# Side-chain replacements in a minibinder for a pentapeptide repeat protein

The starting design was a 76-residue minibinder with four helices, modelled against a pentapeptide repeat-containing protein from Bacillota. Every structure and binding effect described here was predicted by computation, not measured.

Target sequence: MKRGNTMEKKMFFGREVIEGKTFNALPEMGDKKYYVECKFKGVQAERADMSHTEFNRCEFEGCNFKNAKMQEAVFSNSYFSDCELRSADLTLAKLDHGRIDGCRIDDMRLAGASFESMYMTRNKGKALDVDSVRFGLGGATQTEYERHTAKLRQELSGEKQVKRVIGRHTGGRESERGR

Starting binder: MSEEEKRKEIEKILRELKPLREELAKRKGRKEVTLSQLVQRYGDSNPKLKKLKRMAEEDPLANEIAMEVNKEIQKE

The binder gathered around Phe12 and Phe13, neighbours in a target loop. Binder residues Leu35, Val39, Leu52 and Met67 touched Phe13, while Lys53, Glu57 and Asn63 touched Phe12, and Ala56 met both. Further along, binder Gln40 lay against target Val74, and binder Lys28 formed a salt bridge with target Glu72. Binder Arg27 and Arg41 sat near the like charge of target Arg134.

Each candidate was made from the best design so far, called the template, and compared with it.

## Leu52→Ala

Following Leu52→Ala, the binder was predicted to bind the target much more weakly. Leu52, in helix 3, had rested against target Phe13, and the alanine variant could not be placed with confidence. Trimming leucine to a methyl group probably removed nonpolar surface that the ring needed. Leu52 stayed.

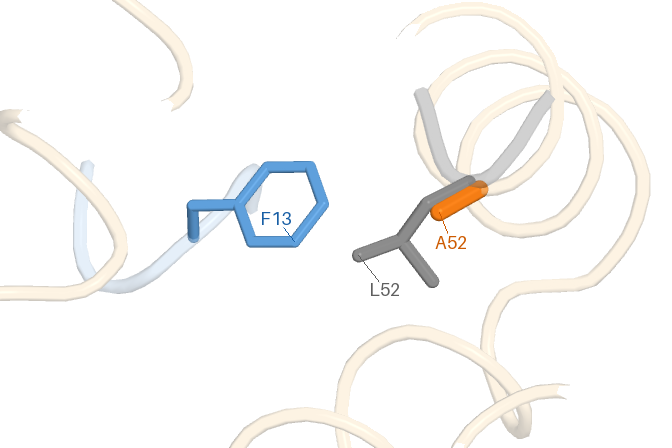
Leu52→Ala beside target Phe13, with the variant laid onto the template's pose, the old side chain in gray, the new in orange and the target in blue. These views use one predicted model apiece and draw its polar contacts as dashes; a bond that most other predictions lack is treated as absent in the text.

## Glu64→Asp

The Glu64→Asp variant's predicted engagement with the target remained about steady. Glu64, in helix 4, had only grazed target Lys2, and the shorter aspartate found no lasting partner. That marginal contact apparently mattered little, and the template was unchanged.

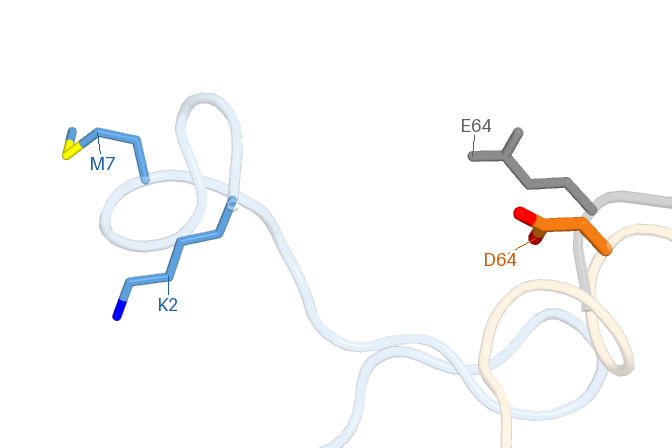
Glu64→Asp with target Lys2 and Met7.

## Glu68→Asp

Relative to the template, Glu68→Asp gave a roughly equivalent binder in the prediction. Neither acid made steady contact with the target from this helix 4 position. Elsewhere, binder Ser36 gained a hydrogen bond to target Arg15, without evident benefit. The replacement was not kept.

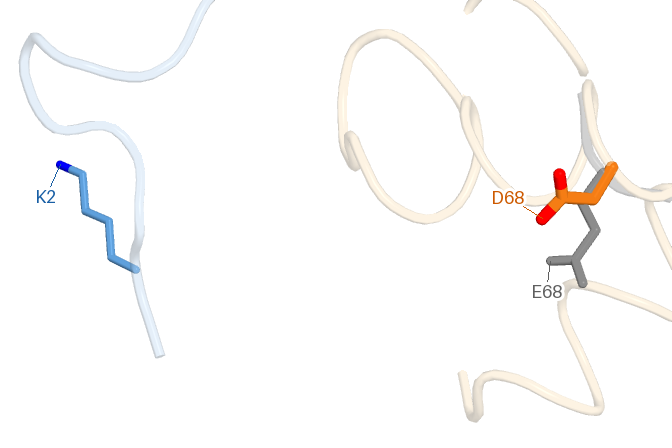
Glu68→Asp with target Lys2.

## Arg41→Met + Glu68→Arg

The predicted consequence of Arg41→Met + Glu68→Arg was weakened binding. Removing the charge at position 41, in helix 2, might have eased repulsion from target Arg134, while the other replacement reversed a charge with no steady target partner. Yet no reliable bound arrangement emerged. The earlier contacts did not explain the loss, and neither replacement could be singled out. Both were dropped.

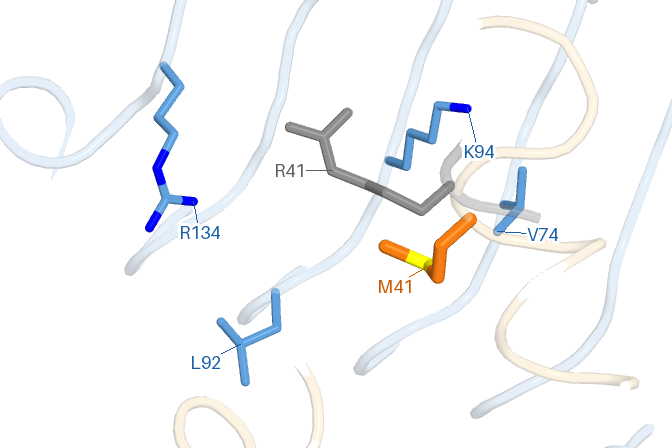
Arg41→Met with target Val74, Leu92, Lys94 and Arg134.

## Ala56→Ile

With Ala56→Ile, the binder was expected to hold the target far more weakly. Ala56, in helix 3, had touched both target Phe12 and Phe13, whereas the variant's position on the target was uncertain. Isoleucine is nonpolar too, but its branched bulk probably did not fit so close to the rings. Alanine was retained.

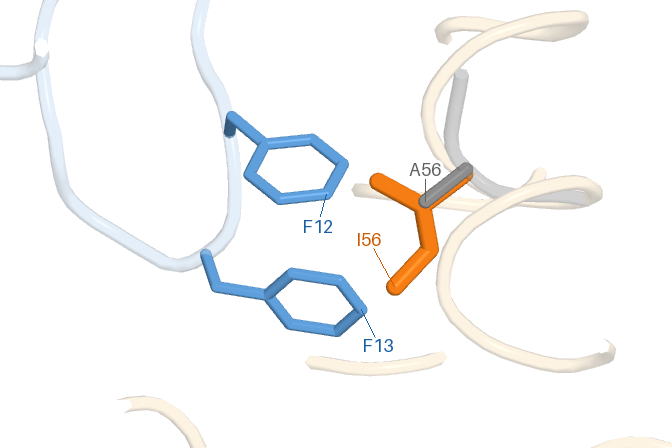
Ala56→Ile with target Phe12 and Phe13, the variant laid onto the template's pose.

## Val39→Phe

The Val39→Phe variant's modelled engagement with the target faded sharply. Val39 had met target Phe13 from helix 2, and with phenylalanine there the complex could not be modelled convincingly. Aromatic rings can pair well, but this one likely crowded the space that Phe13 occupied. The template kept its valine.

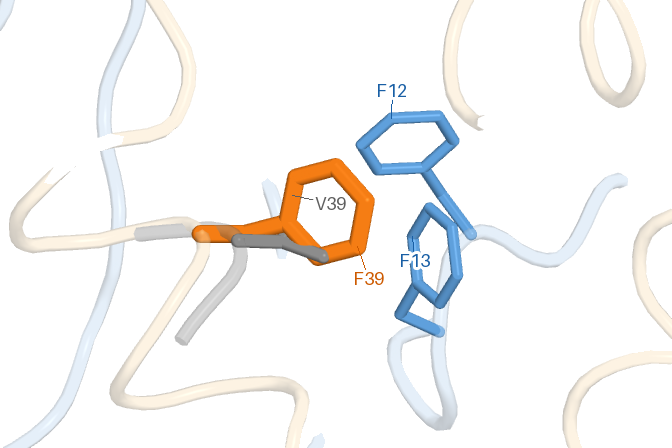
Val39→Phe with target Phe12 and Phe13, the variant superimposed on the template's pose.

## Gln40→Leu

Compared with the template, Gln40→Leu made a better predicted binder. Gln40, in helix 2, had touched target Val74 and hydrogen-bonded through its backbone to target Lys94. Leucine instead settled against target Phe12, Tyr34 and Glu54, where the aromatic rings plausibly suited a hydrocarbon side chain better than a polar amide.

Nearby, binder Arg41 took up contact with Val74, and binder Ser36 touched target Phe13 and hydrogen-bonded to target Arg15. This candidate became the template.

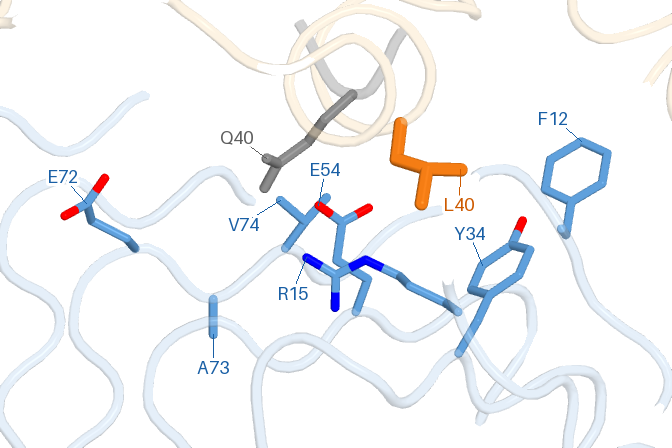
Gln40→Leu with target residues including Phe12, Tyr34, Glu54 and Val74.

## Leu35→Val + Arg41→Lys

The computed consequence of Leu35→Val + Arg41→Lys, both in helix 2, was greatly weakened binding. Leu35 had leaned on target Phe13. Arg41 had lain along target Val74 and Lys94, with hydrogen bonds to Lys94 and the backbone of target Leu92. The variant had no dependable placement.

Valine may have fallen short of Phe13, or lysine may have failed to reproduce arginine's contacts, but the pairing left this unresolved. Neither replacement was kept.

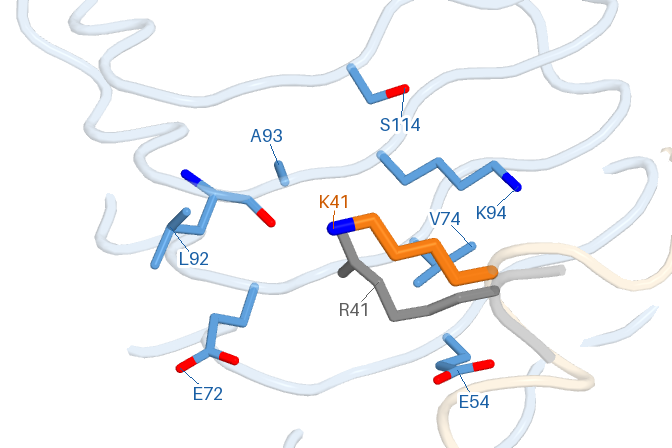
Arg41→Lys with target residues including Val74, Leu92 and Lys94, the variant laid onto the template's pose.

## Glu57→Trp + Asn63→Asp

Following Glu57→Trp + Asn63→Asp, the binder was predicted to bind more strongly. Glu57, in helix 3, had touched only target Phe12. Tryptophan spread across target Lys10, Phe12, Val17 and Tyr34, and its backbone hydrogen-bonded to Lys10. In helix 4, Asp63 kept asparagine's contact with Phe12 and its hydrogen bond to the backbone of target Phe13, but lost the bond to the backbone of target Met11. Binder Ala66 also drew away from Phe13.

The broad indole ring covering a largely nonpolar patch was a plausible source of the gain, though it was not tested alone. Both replacements entered the template.

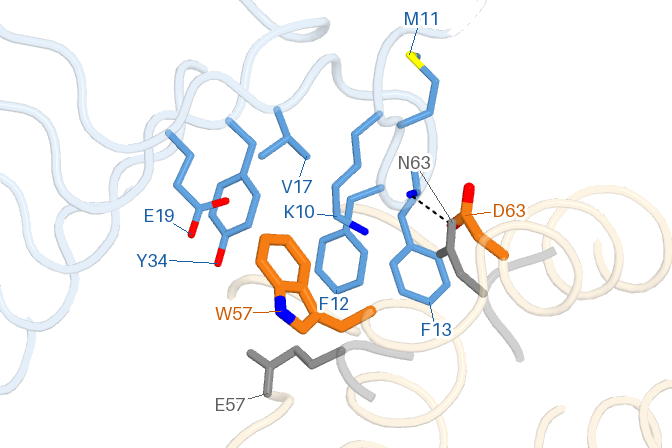
Glu57→Trp + Asn63→Asp with target residues including Lys10, Phe12, Phe13, Val17 and Tyr34.

## Arg21→Glu + Trp57→Glu

The Arg21→Glu + Trp57→Glu variant's predicted engagement with the target declined. Position 21, in helix 1, had no steady target contact with either side chain. Returning position 57 to glutamate shrank its footprint to target Phe12 alone, and binder Ser36 lost a hydrogen bond to the backbone of target Phe13.

This supported a role for the tryptophan, although the charge reversal at position 21 could also have contributed. The template stood.

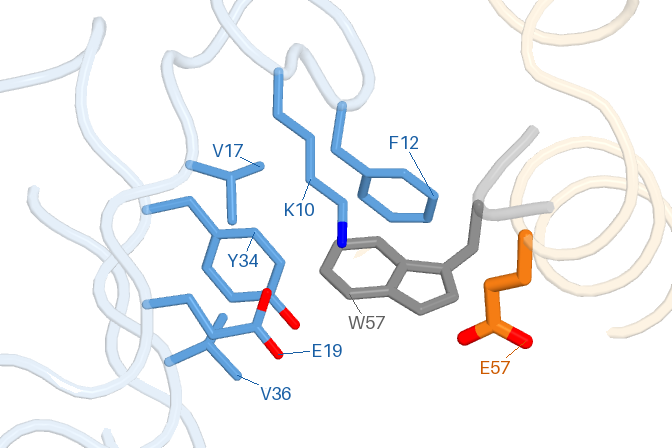
Trp57→Glu with target residues including Lys10, Phe12, Val17 and Tyr34.

## Lys53→Arg with Arg41 present

Relative to the template, Lys53→Arg made a much poorer predicted binder. Arginine preserved this helix 3 position's contact with target Phe12 and added a hydrogen bond to target Tyr34. However, binder Leu40 left Phe12 and touched target Val74, binder Arg41 lost its bond to the backbone of target Leu92, and binder Trp57 reached target Glu19.

The rearrangement around helix 2 may have cost more than the new hydrogen bond supplied. This candidate was set aside.

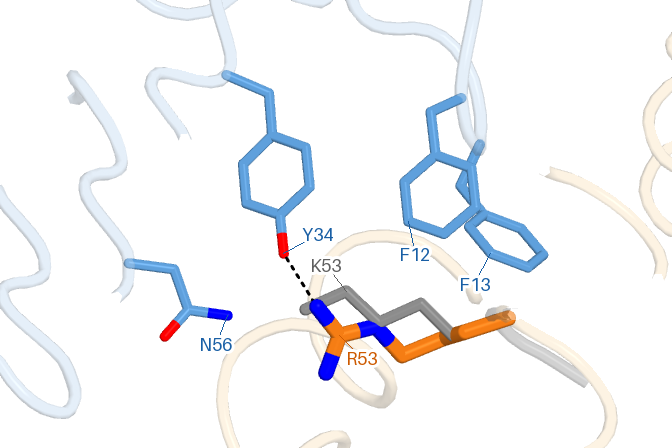
Lys53→Arg with target Phe12, Phe13, Tyr34 and Asn56, the old binder laid onto the new pose.

## Ala66→Arg

The predicted consequence of Ala66→Arg was a large loss of binding. Ala66, in helix 4, had just brushed target Phe13, and the arginine variant settled into no trustworthy pose. A long, charged side chain was probably hard to accommodate beside that ring, so even a faint contact could mark a tight space. Ala66 stayed.

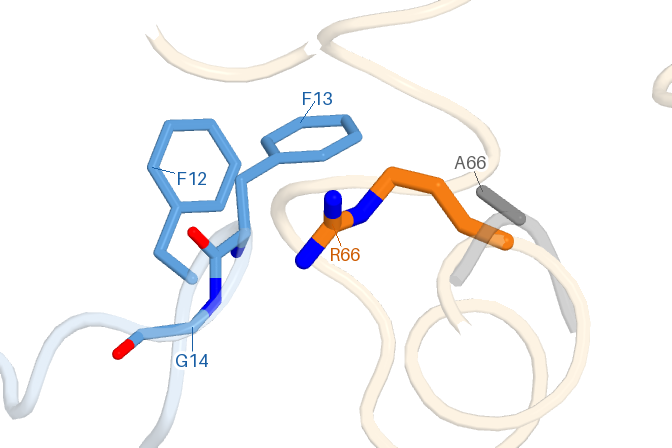
Ala66→Arg with target Phe12, Phe13 and Gly14, the variant laid onto the template's pose.

## Arg41→Phe

After Arg41→Phe, the binder was expected to bind the target more strongly. Phenylalanine kept the contact with target Lys94 and the hydrogen bond from the binder backbone to that residue. It gave up arginine's contact with target Val74 and its bonds to the backbones of target Glu72 and Leu92. Elsewhere, binder Arg27 came against target Arg134, and binder Ser36 lost its bond to the Phe13 backbone.

A neutral ring may have suited the hydrocarbon stem of Lys94 better than another positive side chain did. Neutrality alone was no guarantee, since the candidate containing Met41 had fared worse, albeit with a second replacement. Phe41 was carried forward.

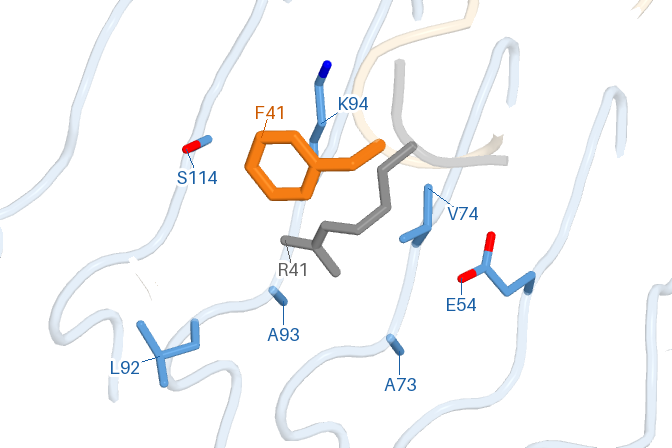
Arg41→Phe with target residues including Val74, Leu92 and Lys94.

## Lys53→Arg with Phe41 present

This Lys53→Arg variant's predicted engagement with the target intensified. Arginine touched target Phe12, as lysine had, this time without a hydrogen bond to target Tyr34. Binder Ser36 regained its bond to the backbone of target Phe13, and binder Asp44 no longer sat close to the like charge of target Asp96.

Those indirect changes may have accounted for the gain. The two templates that received Lys53→Arg differed only at position 41, so its effect appeared to depend on that residue. Arg53 joined the template.

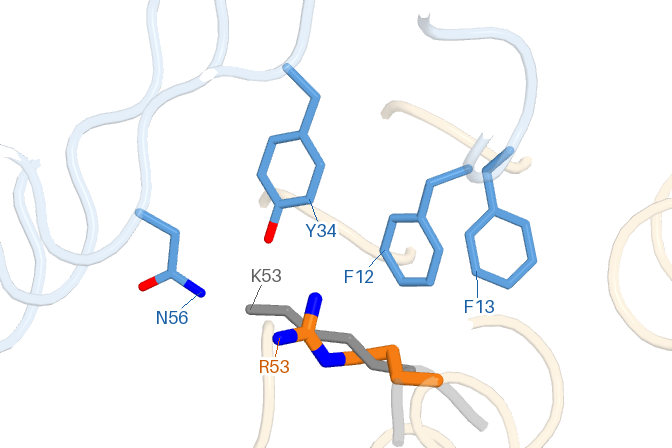
Lys53→Arg with target Phe12, Phe13, Tyr34 and Asn56.

## Arg30→Glu

Against the template, Arg30→Glu yielded a far poorer binder in the prediction. Arg30, in the loop between helices 1 and 2, had formed a salt bridge with target Glu72, whereas glutamate made no steady contact. Binder Arg27 also lost its contacts with target Ser114 and Arg134, and binder Lys28 its bond to the backbone of target Leu92.

New contacts from binder Leu40, Tyr42 and Arg53, to target His52, Lys94 and Phe13 respectively, evidently did not compensate. Turning attraction into repulsion probably dislodged this edge of the interface. Arg30 was retained.

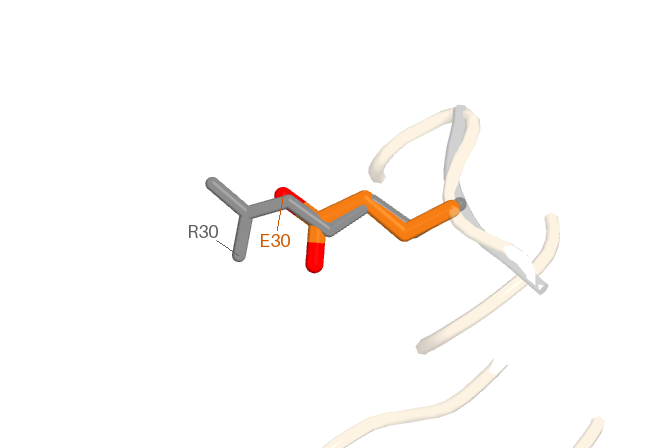
Arg30→Glu, with the old binder laid onto the new pose and no target residue near enough to be drawn.

## The resulting design

The best design carried Gln40→Leu + Arg41→Phe + Lys53→Arg + Glu57→Trp + Asn63→Asp. It was predicted to bind far better than the starting design, with a confidently modelled interface.

Final binder: MSEEEKRKEIEKILRELKPLREELAKRKGRKEVTLSQLVLFYGDSNPKLKKLRRMAWEDPLADEIAMEVNKEIQKE

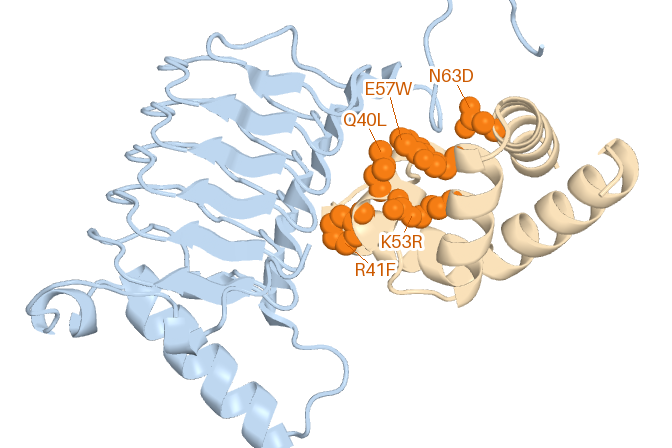
The whole final complex, with the target in pale blue, the binder in pale orange and the side chains that differ from the start as orange spheres.

## What the target wants from a binder

The predictions favored a snug, nonpolar enclosure for target Phe12 and Phe13, lined by binder Leu35, Val39, Leu52, Ala56 and Met67. Binder Ser36 and Asp63 added hydrogen bonds to the Phe13 backbone. Larger nonpolar coverage was favored just beyond that enclosure, with binder Leu40 and probably Trp57 extending onto target Tyr34 and its surroundings.

At the other edge, the models favored binder Phe41 against target Lys94 and a positive residue at binder position 30, which joined Lys28 in pairing with target Glu72. Binder Arg53 was favored with Phe41 present, but not with Arg41. Positions 64 and 68 tolerated a shorter acid.

The changes to avoid, according to these predictions, were shrinking Leu52, adding bulk at Val39 or Ala56, placing a long charged side chain at Ala66, and reversing the charge of Arg30.